Nanobody substitutions against Immunity protein 51

The starting design is a nanobody modelled against Immunity protein 51 from Chryseolinea. All structures and binding changes here are computed rather than measured.

Target: MSLLSSTRYKFSFRPAYGSDKMLIEFITGAEREEFLPDFLDALKSFNPKLESTLDLWMNDEIQVNVNSDLGNFSLSKDIWGFAFAWADENQQCVKKISDLLAHDHRFEAVDHLDKV

Starting nanobody: QVQLQESGGGLVQPGGSLRLSCAASGLTSDDDILGWFRQAPGKEREFVAMIFLADDSTDYADSVKGRFTISRDNGKNTVYLQMDSLKPEDTAVYYCAARLVVPSSGGFLRTKTSWGQGTQVTVSS

The predicted pose of the binder on its target:
Amino acid sequence: MSLLSSTRYKFSFRPAYGSDKMLIEFITGAEREEFLPDFLDALKSFNPKLESTLDLWMNDEIQVNVNSDLGNFSLSKDIWGFAFAWADENQQCVKKISDLLAHDHRFEAVDHLDKV
Amino acid sequence: QVQLQESGGGLVQPGGSLRLSCAASGLTSDDDILGWFRQAPGKEREFVAMIFLADDSTDYADSVKGRFTISRDNGKNTVYLQMDSLKPEDTAVYYCAARLVVPSSGGFLRTKTSWGQGTQVTVSS
């Protein structure tokens, strides 16, 4: 990260594998300790609140469940540095999150076709 | 079901090279990822390198960029880690790993990691 760079995180808004449900995949930067604070700050106008955190140790994964004015959604992160945001029962929530991130200077939406 | 077998570890002097191999079997998806992690004594296991099975694209931890190269045989389930310009700080047990896409309810695919047994790399003068 340089002082002249504003982009820290790249993400893709794409269908989940084998489904028409959309999710957000964070491809780079999610391993940074600033990731969760920056992600929640990008959503601050919708009052995100951490509802619970699940340690999915069998999958080497942590899942954070979030309440917000956009609805409930989940964010997970694994040891490979990948993170995902999803809400299977509130797809408009995921779409609005994607739109907010695309307009935040720290986040960059990228093409997911080579990574599906 | 997925099985990972590492080989190629050993003792090498600083500035030297080693090539690790990992034979993988039981992979079921082109969305799976193969890679390497390492664990030094008293430290947590850390990511080293990965290769995407779908397109052979690669990524590396900052600490090894420019010195380590991950690759695989075309059409084979053998993955390599070429380690050049080795430093004492690279001393660790190196684990081959597979990031497996696992089906979950609602069509969202979760992931889990399968691990090899580890191979010791020691960089010492």

Numbering is sequential along each chain, and residues belong to the nanobody unless marked as the target's. Ile33, Phe37, Met50, Ala97, Arg99 and Thr113 surround target Trp80. In CDR3, Arg99 also forms a salt bridge with target Asp78, Phe108 lies against target Phe84 and Trp86, and Leu109 meets target Tyr17.

Q: What do Ala54Arg, Ser57Asn, Gly106Thr and Gly107Pro do?

A: The design ranks higher, and all four are kept. Arg54, Asn57 and Thr106 make no consistent contact, while Pro107 only grazes target Ala16 and Tyr17. Thr113 gains a hydrogen bond to target Asp60. Proline may stiffen CDR3, but the contacts explain little.

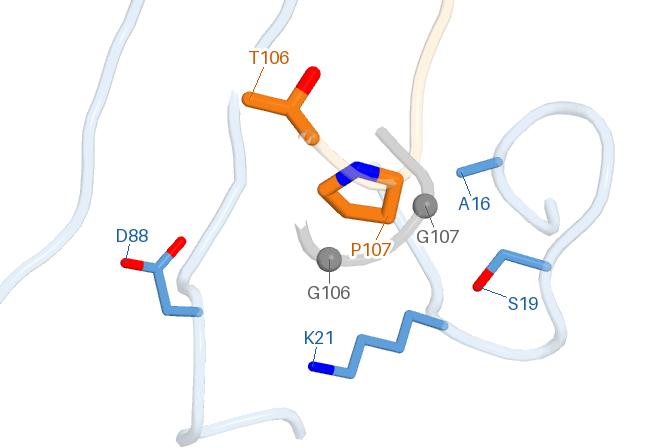
Gly107Pro and Gly106Thr near target Ala16 and Asp88, with old side chains gray, new ones orange and target residues blue. Dashes in these pictures mark polar contacts in a single prediction; the discussion ignores those that don't recur across predictions.

Q: How do Met50Pro, Arg110Lys, Lys112Arg and Thr113Asn fare?

A: Predicted binding is greatly reduced, and no reliable placement emerges. Met50 covered target Trp80 and Phe82, Arg110 paired with target Glu61, and Thr113 hydrogen-bonded to target Asp60 and Trp80. Disturbing any of these could be responsible.

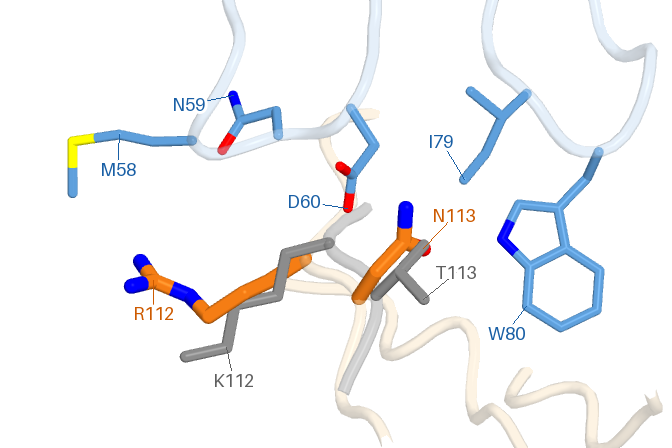
Thr113Asn and Lys112Arg, overlaid on the earlier pose, near target Asn59, Asp60 and Trp80.

Q: What about Arg99Trp, Phe108Val and Leu109Phe?

A: This design is inferior by the score, and its position is uncertain. Tryptophan cannot replace arginine's salt bridge to target Asp78, and valine may be too short to reach target Leu23 and Trp86 as Phe108 did.

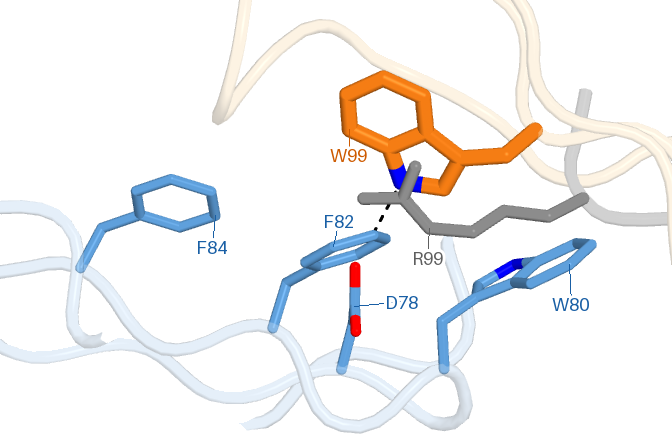
Arg99Trp beside target Asp78, Trp80, Phe82 and Phe84.

Q: What follows from Asp32Tyr, Ser104Gly and Lys112Pro?

A: Predicted binding is improved, making this the best design so far. Where serine had no lasting contact, Gly104 forms backbone-to-backbone hydrogen bonds with target Tyr17 and Gly18, perhaps because lacking a side chain lets it approach closely. Tyr32 finds no regular partner, and Pro112, like lysine, skims target Met58 and Asn59.

The nanobody also shifts. Asp31 reaches target Tyr17 and Phe47 meets target Trp80, while Phe52 and Arg99 leave target Phe82, so no single substitution can take the credit.

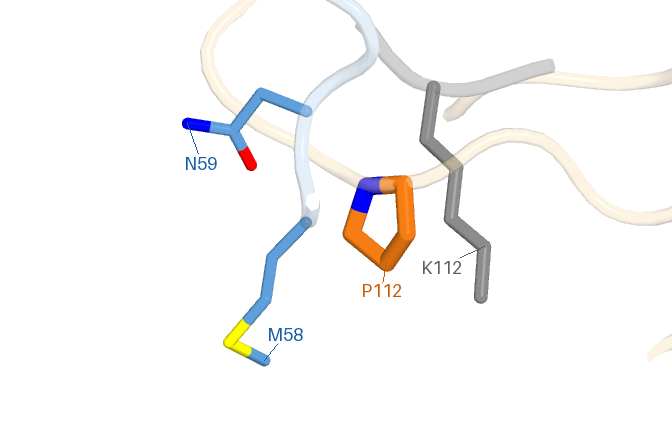
Lys112Pro beside target Met58 and Asn59.

Q: What happens with Asp55Asn and Leu109Gly?

A: The result is superior by the score, and both carry forward. Asp55 only brushed target Lys115, whereas asparagine, whose amide can donate as well as accept, hydrogen-bonds to its backbone. Nearby, Asn57 and Asp59 settle against that lysine, and Asn57 bonds to the backbone of target Asp114. These gains apparently outweigh the losses, which include Leu109's packing against target Phe82 and hydrogen bonds to target Asn59 and Asp60.

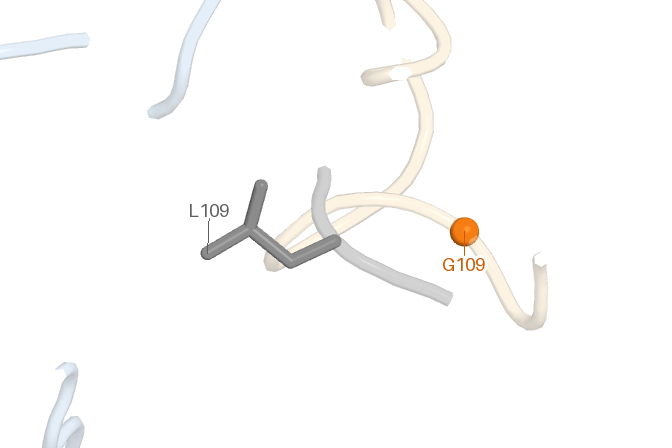
Leu109Gly, with the old nanobody overlaid on the new pose.

Q: How does a design with Gly104Leu and Phe108Met compare?

A: It ranks far lower. Methionine keeps phenylalanine's partners, target Phe82, Phe84 and Val116, but Leu104 loses the backbone bonds to target Tyr17 and Gly18. That loss is the likelier cause, though the missing aromatic ring may matter too.

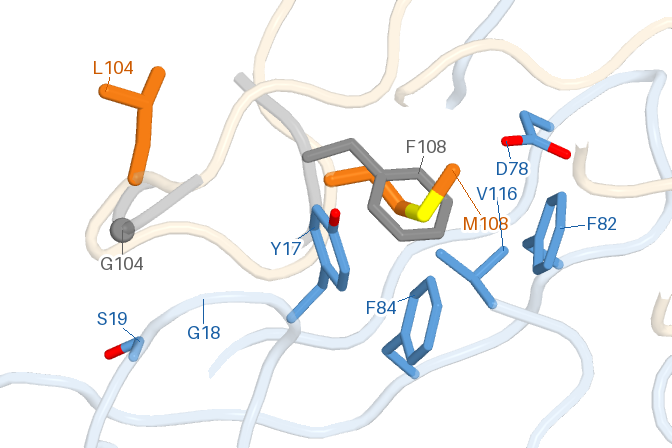
Phe108Met and Gly104Leu among target Tyr17, Gly18, Phe82 and Phe84.

Q: What do Asn55Ser, Val101Gln, Gly104Ala and Phe108Tyr bring?

A: Predicted binding is sharply reduced. Ser55 preserves the bond to target Lys115, but even the small Ala104 lacks glycine's backbone bonds. Residues 31, 52 and 101 lose their packing against target Tyr17, while the more polar Tyr108 trades target Phe82 and Val116 for target Ala16 and Tyr17.

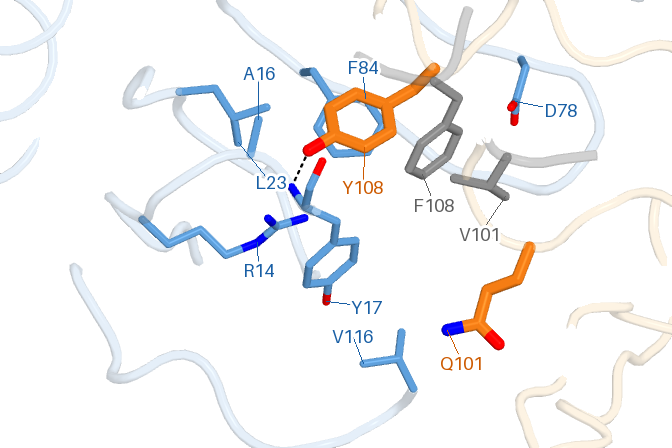
Phe108Tyr and Val101Gln near target Ala16, Tyr17, Phe84 and Val116.

Q: And Asn57Tyr, Val102Phe and Phe108Trp?

A: The design is far inferior by the score. Tyr57 loses the bond to target Asp114, and Asp59 its salt bridge to target Lys115. Phe102, like valine, merely grazes target Tyr17, and Trp108 retains only target Phe84. The added bulk seems to fit poorly.

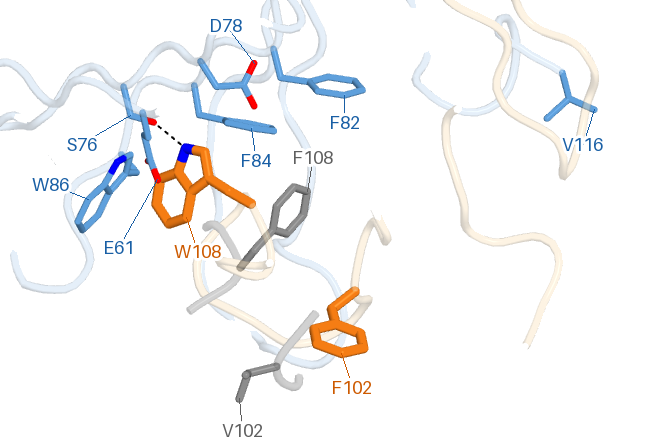
Phe108Trp and Val102Phe with target Phe82, Phe84, Trp86 and Val116.

Q: What is the effect of Thr58Arg and Thr111Asn?

A: Predicted binding is essentially unchanged, and neither is adopted. Before and after, these positions only brush target Lys115 and Asn59 respectively, which suggests that little depends on them here.

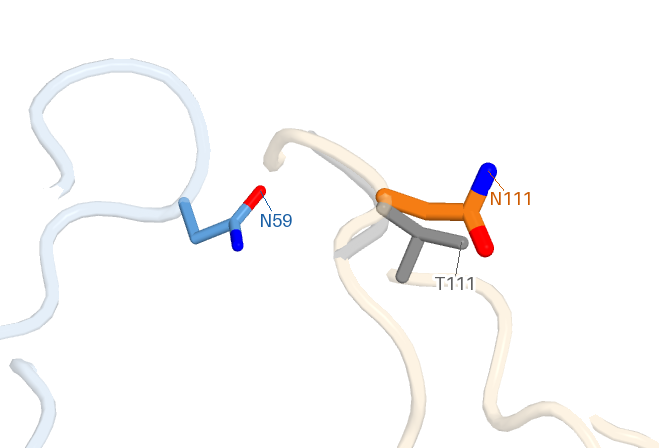
Thr111Asn beside target Asn59.

Q: How do Phe52Trp, Thr106Gly, Pro107Ile and Phe108Gly fare?

A: Together they rank much lower. The glycines remove Thr106's hydrogen bond to target Asp88 and all of Phe108's packing, probably leaving hydrophobic surface uncovered. Ile107 keeps target Trp86 but loses target Phe84, and Trp52 exchanges target Tyr17 for target Phe82.

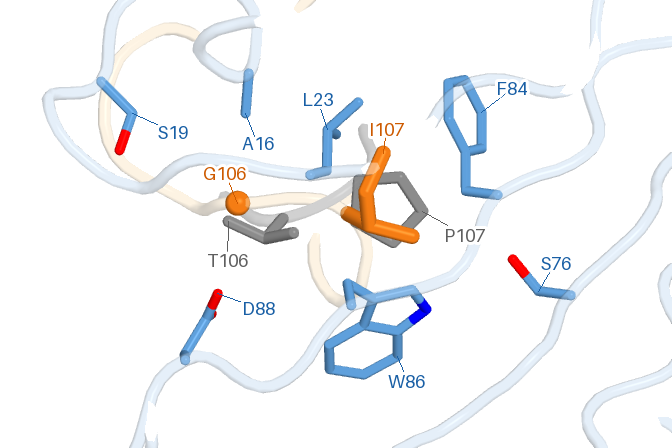
Pro107Ile and Thr106Gly near target Ala16, Phe84, Trp86 and Asp88.

Q: What comes of Phe52Tyr with Val101Ala?

A: Predicted binding is greatly reduced. Both original residues lay against target Tyr17 and Val116. Tyr52 holds only the valine, and Ala101 seems too short for either. Hydrogen bonds from Asp31 to target Tyr17 and from Asn57 to target Asp114 also disappear.

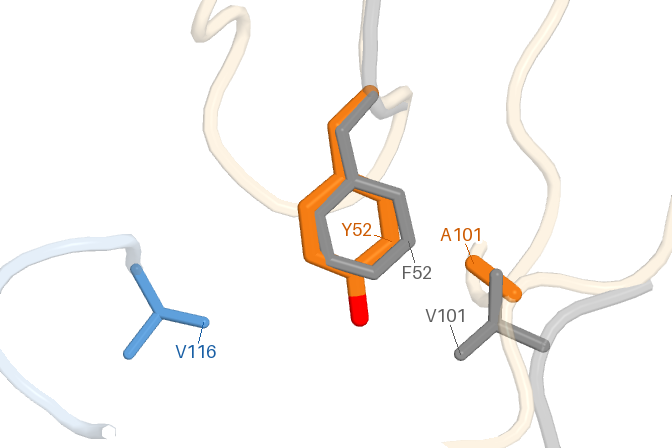
Phe52Tyr and Val101Ala near target Val116, with the old nanobody overlaid on the new pose.

Q: What comes of Phe52Tyr with Arg54Ala?

A: This pair also ranks far lower. Tyr52 and Asp31 again stop packing against target Tyr17, and Ala54 loses arginine's light touch there. The shared pattern suggests that the added hydroxyl is unwelcome, although Phe52Tyr is never tested alone.

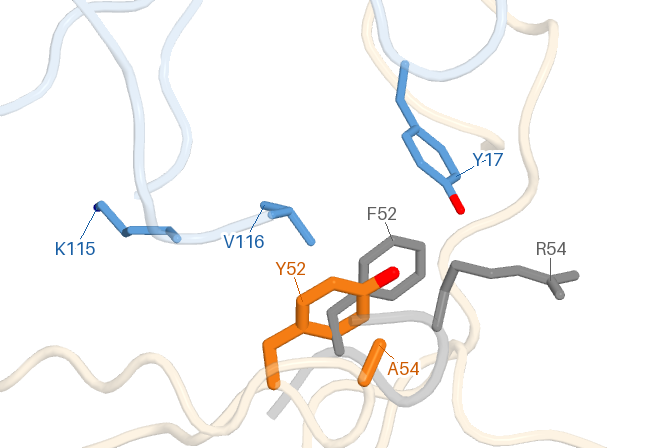
Phe52Tyr and Arg54Ala beside target Tyr17, Lys115 and Val116.

Q: What about Asp31Asn, Asp59Trp and Pro107Ile?

A: By the score, the design is inferior. Asn31 and Ile107 keep their predecessors' contacts, and Arg54 gains a hydrogen bond to target Tyr17. Trp59 rests against target Ile27 and Lys115 but cannot form aspartate's salt bridge, a plausible source of the decline.

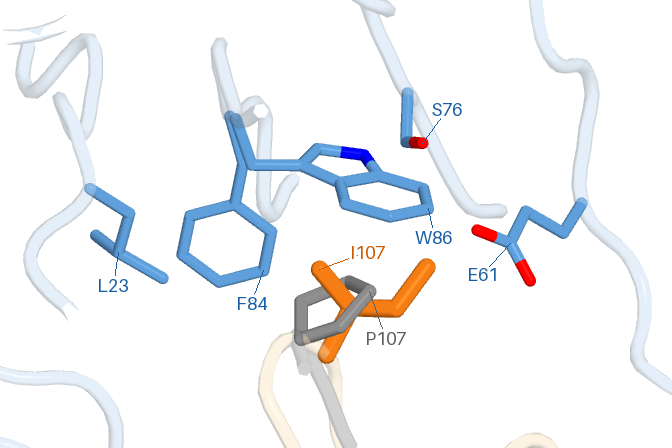
Pro107Ile near target Leu23, Phe84 and Trp86.

Q: Where do Phe52Gln, Thr106Leu and Arg110Gln lead?

A: They rank far lower, with no dependable pose to interpret. Glutamine removes the ring that met target Tyr17 and Val116, and leucine lacks threonine's hydroxyl for target Asp88. The shorter Gln110 may miss arginine's partners, target Leu56 and Gln63.

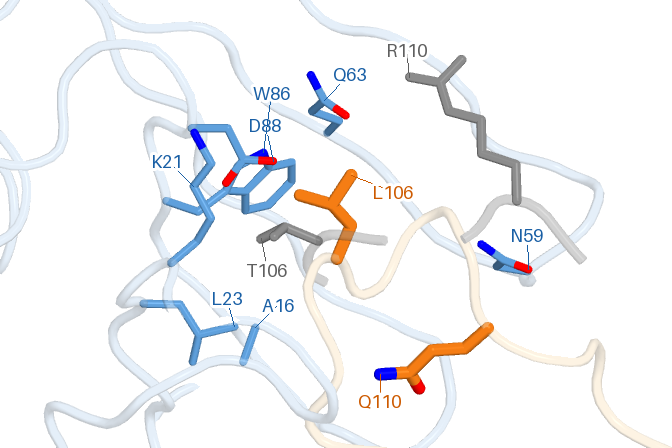
Thr106Leu and Arg110Gln with target Ala16, Gln63, Trp86 and Asp88.

Q: What do Gly35Tyr, Phe52Pro, Arg99Asn and Phe108Val do?

A: Predicted binding is steeply reduced, and the nanobody cannot be placed with confidence. Two interface rings vanish, along with the charge that paired with target Glu61 and Asp78. Tyr35 might also crowd target Trp80.

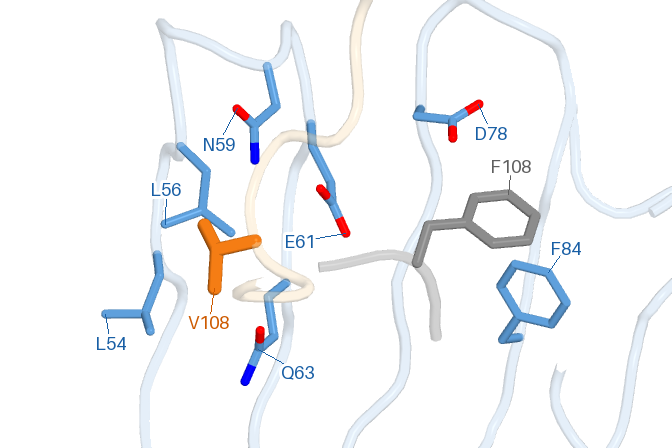
Phe108Val, overlaid on the earlier pose, near target Glu61, Asp78 and Phe84.

The best design overall carries Asp32Tyr, Ala54Arg, Asp55Asn, Ser57Asn, Ser104Gly, Gly106Thr, Gly107Pro, Leu109Gly and Lys112Pro. It ranks far higher than the start, and its interface is confidently predicted.

Final nanobody: QVQLQESGGGLVQPGGSLRLSCAASGLTSDDYILGWFRQAPGKEREFVAMIFLRNDNTDYADSVKGRFTISRDNGKNTVYLQMDSLKPEDTAVYYCAARLVVPGSTPFGRTPTSWGQGTQVTVSS

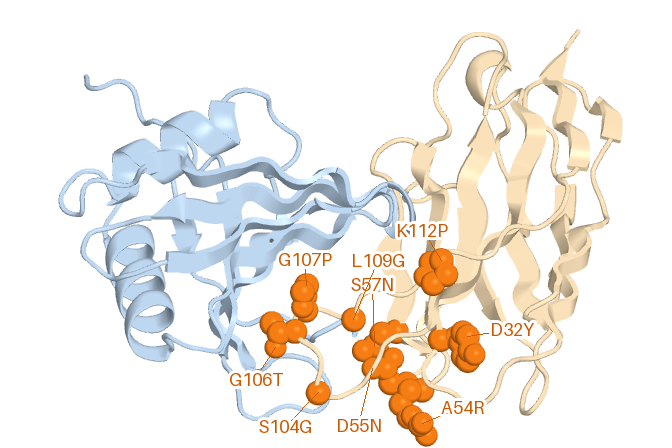
The final complex, with the target pale blue, the nanobody pale orange and changed side chains as orange spheres.

The predictions favor a hydrophobic cradle for target Ile79 and Trp80, built from Ile33, Phe37, Phe47, Met50 and Trp115, with a positive Arg99 facing target Glu61 and Asp78. They also favor nonpolar Phe52 and Val101 against target Tyr17 and Val116, and Pro107 and Phe108 across target Phe82, Phe84 and Trp86. Small residues supply polar links: Gly104 to the backbone of target Tyr17 and Gly18, Asp31 to that tyrosine, Thr106 to target Asp88, and Asn55, Asn57 and a negative Asp59 along target Asp114 and Lys115.

Because the substitutions come in groups, the cautions are inferences. The predictions argue against adding a side chain at 104, removing the charge at 59 or 99, and replacing phenylalanine at 52 or 108, even with another aromatic residue.